Mutations in a minibinder against a DUF4180 domain-containing protein

The target was a DUF4180 domain-containing protein from a Bacteroidales bacterium.

Target sequence: MFIIHPVDPSGNIAELRPGTGTIRSAEDAVDILGNASYANCTKVIIHSASFATGFFDLRTGLAGDILQKFSNYRMRLAIVGDFSHLKSRSWRDFIRESNRGKMVCFMPTVEEAISVLIK

Starting binder sequence: DEEDEENLIELFKYLRDFIYATLQLSRIENEEDEEDEEEEEEEIARLYIKLEFLKKKIIEKAKKLGFDFDYDEADDLLSEFIFEIINQ

Predicted starting complex, target first:
């Protein structure tokens, strides 16, 4: 399920393997969070392709529902992928706001996601 | 039968880890002298999601072994078991 990146002292990172399944709901996020916590990780990386299509339509509320679960359970999340094709002002503003904070970030590569998560 | 042995081993592993995580939570909530309340809140939150995961796994493995507990039944049984361990 995960690639585990051992990082010290900030805690380990669980990278969800591409092709593990599609994240379609907040319930799927809870399952990911549980697995990550059981693996003694405090941070998670998810590839953007792992999310259901509705995630990238903010009107569905799916992104909000999923990301709220990561915030509720105090798990930092990095979403890795190419976001240049998200043309809506809402998505650009959301990514900018998220990347200013510490709970969720959007990064182009796993290496950059790891660099941000260990800070 | 080999599959049943694997399922039983995993069930006991999840039960052990559930007990351990519950004791960790109890210790944290009973310690009044924690200096970093934010770190404590984060640890508590992560323990809650770990406990929820373990409950689901315990139910799943018990079902594979022929014991059909719903979530509420399992929660009640685990809570009673933990209570007895803590109050020894």
């Amino acid at each position: 399920m995960f690639i585990i990146h051992p990082v010290d002292p900030s805690g380990n990172i669980a990278e969800l393997r591409p092709g593990t399944g599609t994240i379609r709901s907040a319930e799927d996020a809870v399952d990911i969070l549980g697995n990550a916590s059981y693996a003694n990780c405090t941070k998670v990386i998810i590839h953007s392709a792992s999310f259901a299509t509705g995630f990238f339509d903010l009107r569905t509320g799916l992104a909000g529902d999923i990301l709220q679960k990561f915030s509720n359970y105090r798990m930092r999340l990095a979403i890795v992928g190419d976001f240049s094709h998200l043309k809506s002002r809402s998505w650009r503003d959301f990514i900018r706001e998220s990347n200013r904070g510490k709970m969720v970030c959007f990064m182009p590569t796993v290496e950059e996601a790891i660099s941000v998560l260990i800070k | 039968d080999e599959e049943d042995e694997e399922n039983l081993i995993e069930l006991f592993k999840y039960l052990r880890d559930f007990i351990y995580a519950t004791l960790q939570l109890s210790r944290i909530e009973n310690e009044e002298d924690e200096e970093d309340e934010e770190e404590e809140e984060e640890e508590i939150a992560r323990l809650y999601i770990k406990l929820e995961f373990l409950k689901k796994k315990i139910i799943e493995k018990a079902k594979k072994l022929g014991f059909d507990f719903d979530y509420d039944e399992a929660d009640d049984l685990l809570s009673e078991f933990i209570f007895e361990i803590i109050n020894q």

Every structure and binding outcome here came from prediction, and nothing was measured.

1. The first mutant was Y14W+A45I+L54M. In the starting binder, Tyr14 on helix 1 and Leu54 on helix 2 both rested against target Tyr38, while Ala45 met target Tyr73 and Arg74. With these mutations, predicted binding got far worse, and the starting design was kept. No reliable pose emerged. A branched isoleucine may have been too bulky for the alanine's place, though any of the three could have been responsible.

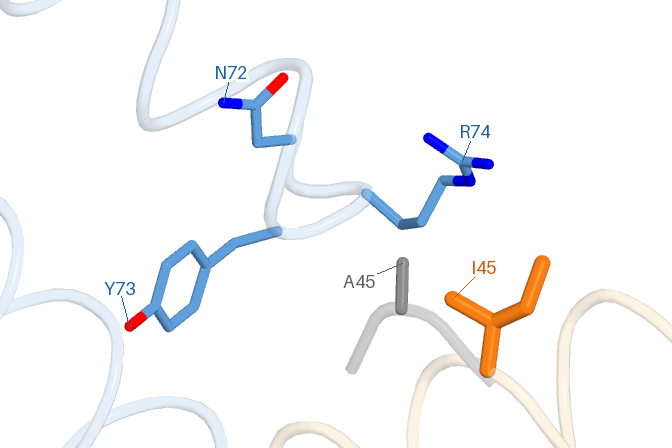
A45I beside target Asn72, Tyr73 and Arg74, with the old side chain gray, the new one orange and the target blue. Here and below, any dashes link polar atoms that lie close in one sampled model; only those that persist from model to model count as bonds in the text.

2. R46L+L54W+K56I changed the binder's helix 2. Arg46 had hydrogen-bonded to target Ser37 and the backbone of target Arg74, Leu54 had touched target Tyr38, and Lys56 had formed a salt bridge with target Asp31. The combination was predicted to strongly disfavor complex formation and was dropped. The binder could not be placed with confidence, plausibly because leucine and isoleucine side chains supply neither hydrogen bonds nor charge.

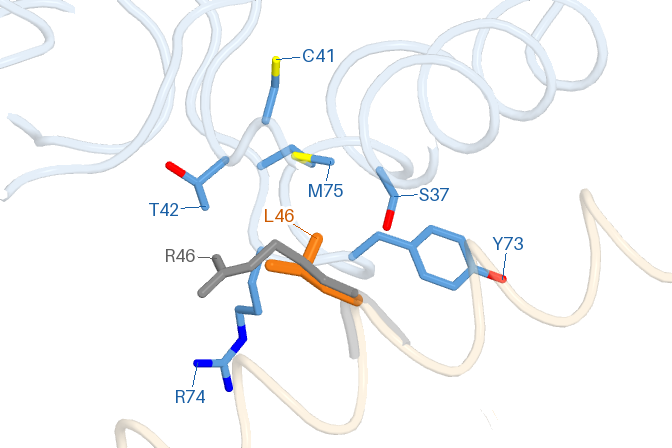
R46L overlaid on the earlier pose, with target Ser37, Cys41, Thr42, Tyr73, Arg74 and Met75.

3. Next came R46M+K50R+F53M. Besides its hydrogen bonds, binder Arg46 had leaned on target Thr42 and Met75. Lys50 had lain along target Ser37 and Tyr38 and hydrogen-bonded to target Asn40, and Phe53 had covered target Gly34, Asn35 and Tyr38. In this mutant, modelled binding appeared greatly diminished, and it was discarded. Its contacts were uncertain, but flexible methionines were probably poor substitutes for a hydrogen-bonding guanidinium and a flat ring.

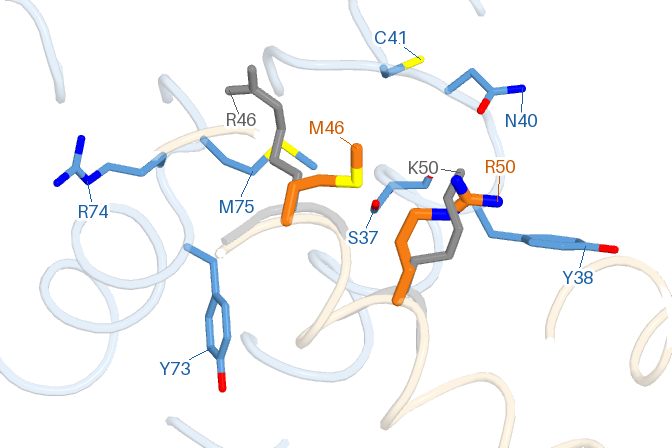
R46M+K50R overlaid on the earlier pose, near target Ser37, Tyr38, Asn40, Arg74 and Met75.

4. R46L+I49T again replaced the binder's hydrogen-bonding arginine, along with Ile49, which had sat against target Leu33 and Tyr73. After these mutations, the binder was expected to bind far more loosely, so neither was kept. There was no dependable complex to inspect. The pair may have been mismatched both ways, putting a hydrocarbon among polar partners and a hydroxyl on a hydrophobic patch.

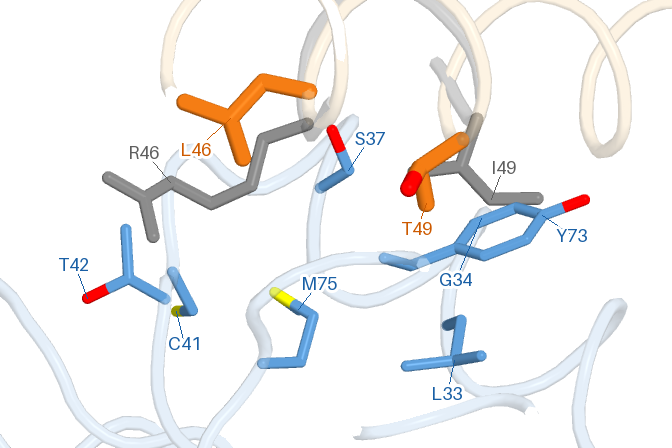
R46L+I49T near target Leu33, Ser37, Thr42, Tyr73 and Met75.

5. Y48F+F53A altered binder Tyr48, which had no consistent target contact, and Phe53, which had lain over target Gly34, Asn35 and Tyr38. According to the prediction, this made the binder much worse at holding the target, and the starting design stayed. No clear binding mode was found. Loss of the ring at 53 seemed the likelier cause, since a methyl group can hardly fill the space over a helical glycine.

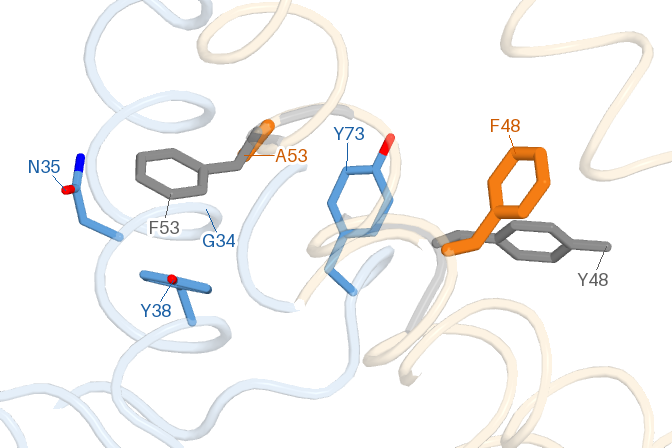
Y48F+F53A overlaid on the earlier pose, with target Gly34, Asn35, Tyr38 and Tyr73.

6. E42W+A45G replaced binder Glu42, which had rested on target Arg74, and Ala45, which had touched target Tyr73 and Arg74. The pair was expected to weaken binding severely and was set aside. The placement of the binder was unresolved. Glycine may have loosened helix 2 while removing a packing methyl, or tryptophan may have crowded the target.

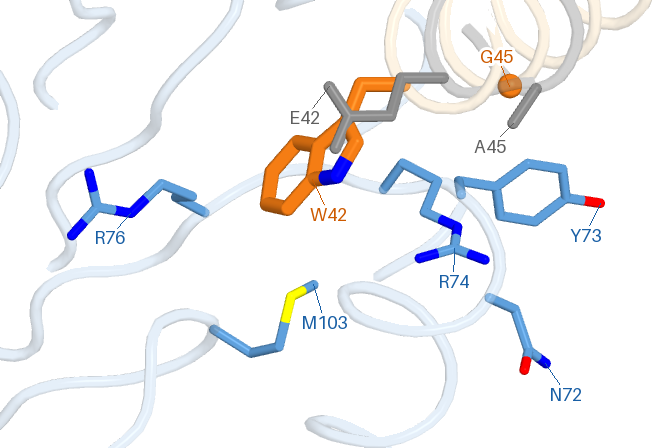
E42W+A45G with target Asn72, Tyr73, Arg74, Arg76 and Met103.

7. In K13G+E38I+L54Y, two sites were peripheral: binder Lys13 had only brushed target Tyr38, and binder Glu38 had grazed target Arg74. Leu54 had packed directly against target Tyr38. Here computed binding got far worse, and nothing was carried forward. With no trustworthy pose, an oversized ring at 54 and a destabilizing glycine in helix 1 both remained possible explanations.

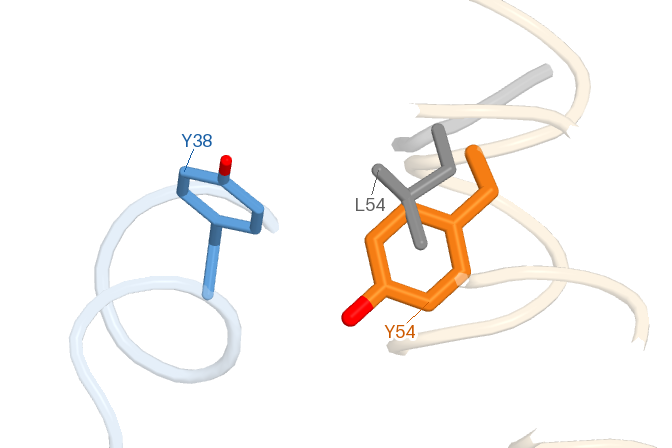
L54Y beside target Tyr38.

8. I49F+K50M changed neighbors on the binder: Ile49, against target Leu33 and Tyr73, and Lys50, the hydrogen-bond partner of target Asn40. In the model, the pair heavily disfavored complex formation, and it was rejected. No convincing interface formed. Phenylalanine may have been too large at 49, and methionine kept much of lysine's reach without its hydrogen-bond donor.

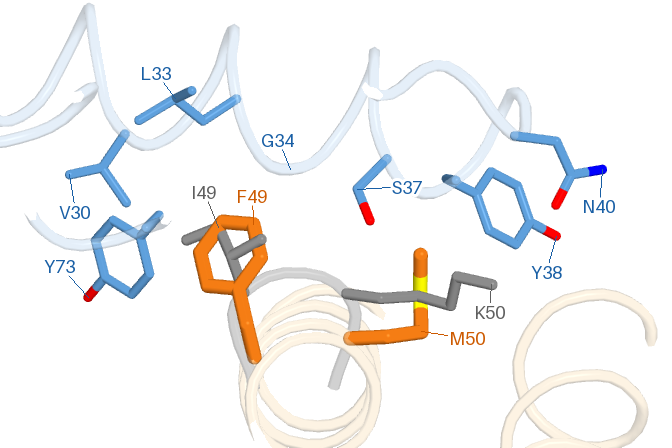
I49F+K50M near target Leu33, Ser37, Tyr38, Asn40 and Tyr73.

9. I49L+L54V+K56R made conservative swaps where the binder had met target Leu33 and Tyr73 (Ile49), target Tyr38 (Leu54) and target Asp31 (Lys56). In their presence, predicted binding appeared sharply diminished, and the starting design stood. Leu49 reached additionally to target Gly34, Ser37 and Met75, and Val54 still touched target Tyr38, but Arg56 lost the salt bridge and merely grazed target Val30. Binder Arg46 also lost its backbone hydrogen bond with target Ser37, and Lys50 came away from target Ser37 and Tyr38. These losses apparently outweighed the broader packing.

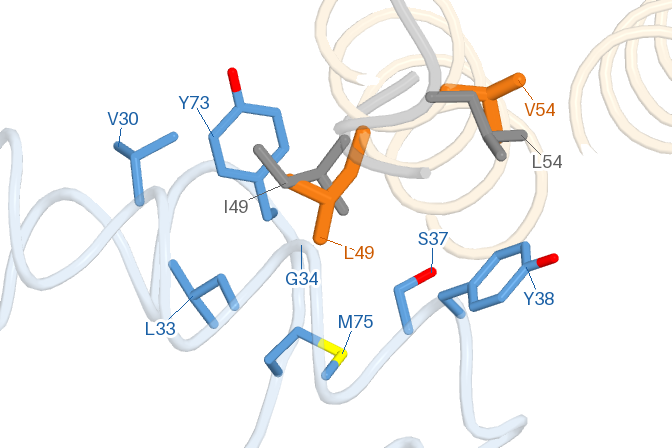
I49L+L54V near target Leu33, Gly34, Ser37, Tyr38, Tyr73 and Met75.

10. E41M+R46Q+I49L combined the same leucine with changes at binder Glu41, which had skimmed target Arg74, and Arg46, which had hydrogen-bonded to that residue's backbone. Afterwards the binder was predicted to bind about as before, and the mutant was not adopted. Met41 stayed marginal, Leu49 again spread more widely, and Lys50 left target Tyr38. Gln46 gave up target Ser37 and Met75 but kept target Thr42 and the bond to the Arg74 backbone, suggesting that a neutral donor could serve in this setting.

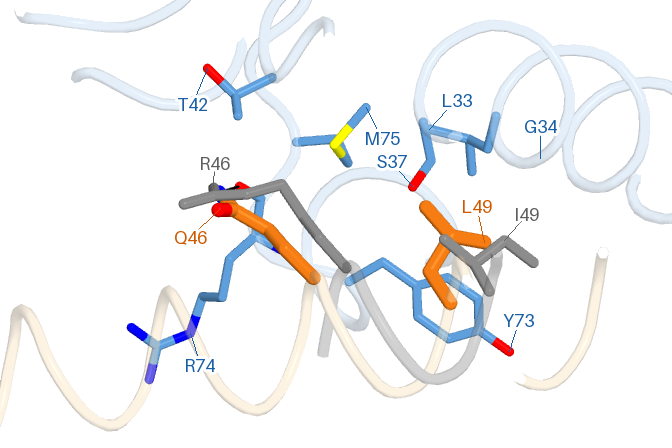
R46Q+I49L near target Leu33, Ser37, Thr42, Tyr73, Arg74 and Met75.

11. F53H+L54A replaced binder Phe53 and Leu54, both of which had pressed against target Tyr38. By the prediction, this left the binder far worse at holding the target, and it went no further. The new contacts could not be assigned. A smaller, more polar ring beside a shortened side chain probably offered the tyrosine too little hydrophobic surface.

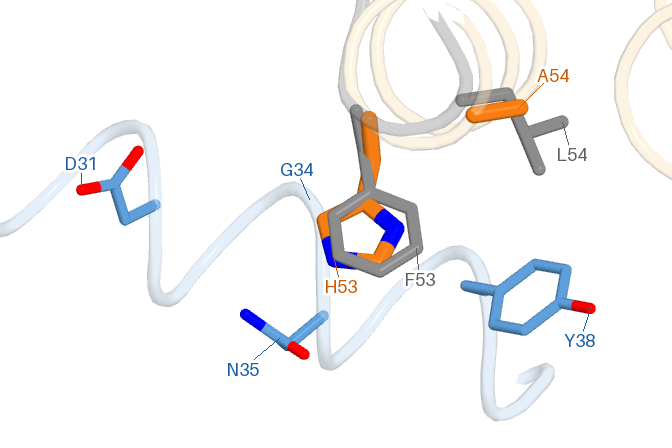
F53H+L54A overlaid on the earlier pose, with target Asp31, Gly34, Asn35 and Tyr38.

12. E38R+F53Q reversed the charge of binder Glu38, on the fringe of target Arg74, and removed the Phe53 ring from target Gly34, Asn35 and Tyr38. It was expected to weaken binding greatly, leaving the start as the best design so far. No credible pose resulted. Glutamine probably could not reproduce the aromatic packing, and the new arginine may have repelled target Arg74.

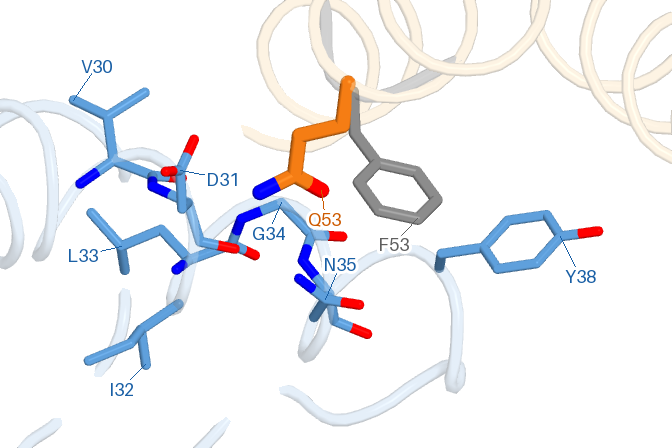
F53Q overlaid on the earlier pose, near target Asp31, Gly34, Asn35 and Tyr38.

13. I49V+D72E shortened binder Ile49, against target Leu33 and Tyr73, and lengthened binder Asp72, a helix 3 residue without a regular target contact. With this pair, predicted binding got better, and the mutant became the best design so far. Val49 kept the isoleucine's partners and added target Gly34, while Glu72 stayed out of the interface. Binder Lys50 lost its hydrogen bond to target Asn40, but binder Glu38 and Glu42 now formed salt bridges with target Arg74. Valine may have let the helices settle closer, although an indirect effect of Glu72 could not be excluded.

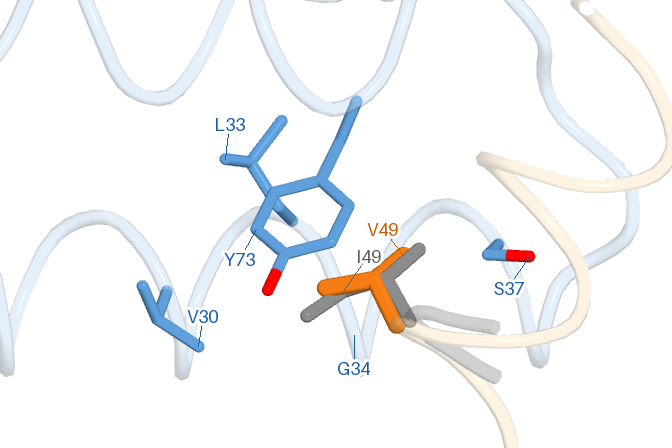
I49V with target Val30, Leu33, Gly34, Ser37 and Tyr73.

14. On that background, L23I+F53Y changed binder Leu23, outside the interface on helix 1, and added a hydroxyl to Phe53, over target Gly34, Asn35 and Tyr38. The pair left modelled complex formation essentially unaffected and was not retained. Ile23 made no lasting contact, and Tyr53 covered the same residues as before, though binder Glu38 lost its salt bridge to target Arg74. Preserving the six-membered ring probably preserved the fit.

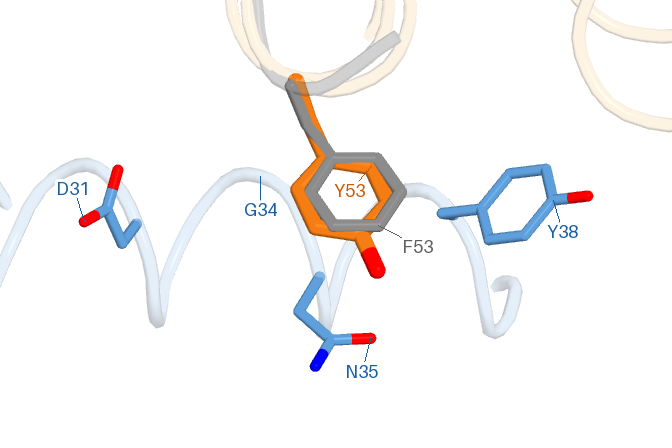
F53Y with target Asp31, Gly34, Asn35 and Tyr38.

15. Y14F+E42A+K50R involved binder Tyr14, against target Tyr38; Glu42, salt-bridged to target Arg74; and Lys50, lying along target Ser37 and Tyr38. In their presence, computed binding appeared enhanced, and all three joined the best design so far. Phe14 still met target Tyr38, and Ala42 still touched target Arg74, although the salt bridges from binder positions 38 and 42 were gone. Arg50 kept the lysine's packing and added hydrogen bonds to target Ser37, including its backbone, and Asn40. That guanidinium network was a plausible source of the gain, but it was not tested alone.

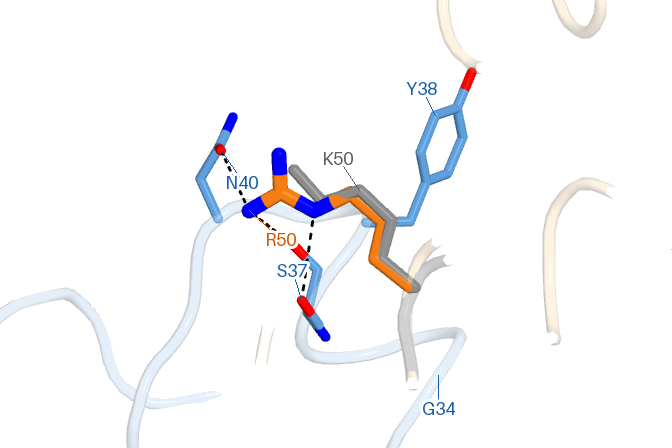
K50R with target Gly34, Ser37, Tyr38 and Asn40.

16. K13V+R46Q+V49Y changed binder Lys13, now without a stable target contact; Arg46, bonded to target Ser37 and Arg74; and Val49, tucked against target Leu33, Gly34 and Tyr73. After these mutations, the binder was predicted to bind much more loosely, and they were dropped. The bound arrangement was uncertain. Since Gln46 had been tolerated in mutant 10, suspicion fell mainly on the bulky tyrosine at 49.

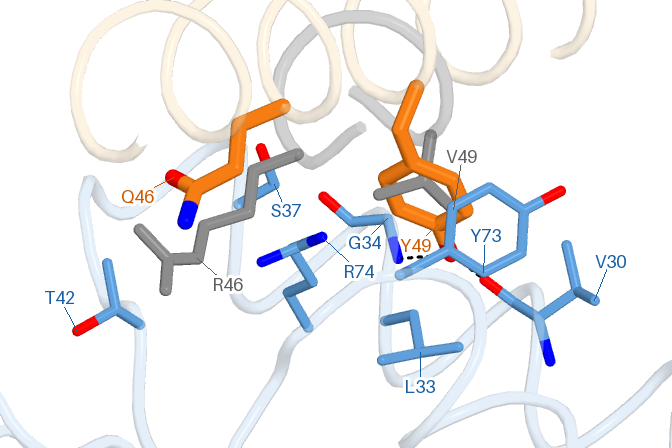
R46Q+V49Y near target Leu33, Gly34, Ser37, Thr42, Tyr73 and Arg74.

17. Y48E+R50K put a charge at binder Tyr48, which had no persistent target partner, and reverted Arg50, the donor to target Ser37 and Asn40. According to the prediction, the binder became worse at holding the target, so mutant 15 remained the best design so far. Glu48 found no partner either, and Lys50 lay on target Ser37 and Tyr38 without the hydrogen bonds. This supported a role for arginine, although Glu48 may have carried its own cost.

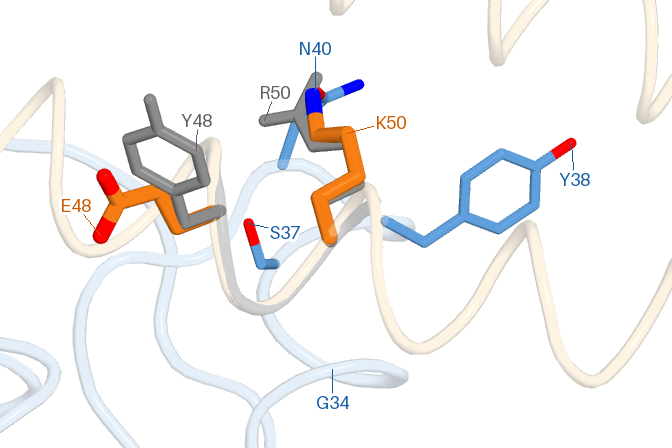
Y48E+R50K with target Gly34, Ser37, Tyr38 and Asn40.

18. R46G+V49I+F53W removed the binder arginine lying on target Thr42 and Met75, restored isoleucine against target Leu33 and Tyr73, and enlarged the ring over target Gly34. It was expected to weaken binding drastically and was not kept. No well-defined complex was obtained. Isoleucine had been accommodated at the start, so a helix-weakening glycine or an overlarge indole seemed more likely to blame.

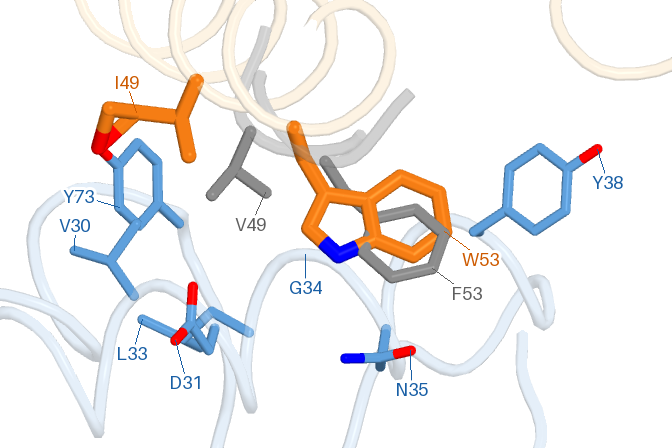
V49I+F53W near target Leu33, Gly34, Asn35, Tyr38 and Tyr73.

19. R50Y+K56R replaced binder Arg50, hydrogen-bonded to target Ser37 and Asn40, and Lys56, paired with target Asp31. For this mutant, predicted binding got far worse, and it was discarded. The pose was too doubtful to read. A rigid tyrosine probably could not rebuild the arginine's network, and Arg56 had already failed to keep the salt bridge in mutant 9.

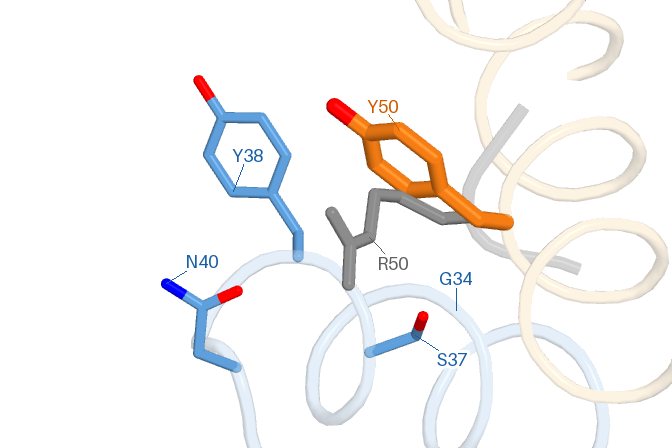
R50Y with target Gly34, Ser37, Tyr38 and Asn40.

The best design overall was mutant 15, carrying Y14F+E42A+I49V+K50R+D72E. It had a confidently modelled interface and was predicted to bind far better than the start.

Final binder sequence: DEEDEENLIELFKFLRDFIYATLQLSRIENEEDEEDEEEEEAEIARLYVRLEFLKKKIIEKAKKLGFDFDYEEADDLLSEFIFEIINQ

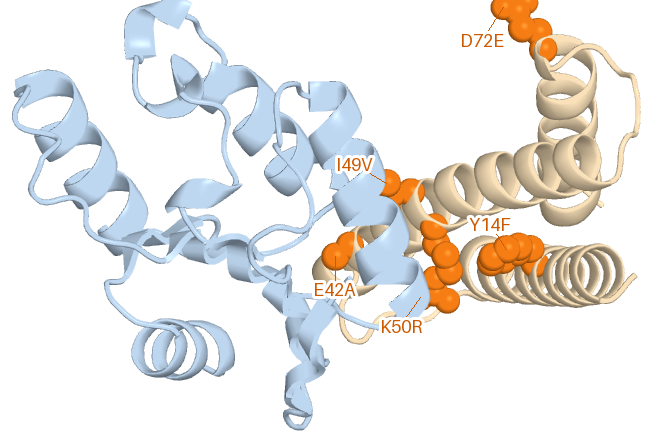
The final complex, with the target pale blue, the binder pale orange and the side chains that differ from the start as orange spheres.

The predictions favored a binder whose helix 2 laid a closely fitted hydrophobic center on the target. That meant a modest aliphatic residue at 49, valine in the best design, against target Leu33, Gly34 and Tyr73, and phenylalanine or tyrosine at 53 over target Gly34 and Asn35. Binder Phe14, Phe53 and Leu54 gathered around target Tyr38, with a hydrogen bond from binder Asp17, which was never varied. Binder Ala45 fitted against target Tyr73.

Around this center, the predictions favored long polar side chains: arginine at 50 for target Ser37 and Asn40, arginine at 46 (or glutamine, in one setting) for the backbone of target Arg74, and lysine at 56 for target Asp31. An acid at binder position 42 appeared dispensable, with binder Glu41 pairing with target Arg74 in the final model.

The disfavored mutants included those with aromatics or threonine at 49, anything tried at 53 other than phenylalanine or tyrosine, nonpolar residues or glycine at 46, methionine or tyrosine at 50, or replacements of binder Ala45, Leu54 or Lys56. Because every mutant combined mutations, each of these preferences remained an inference.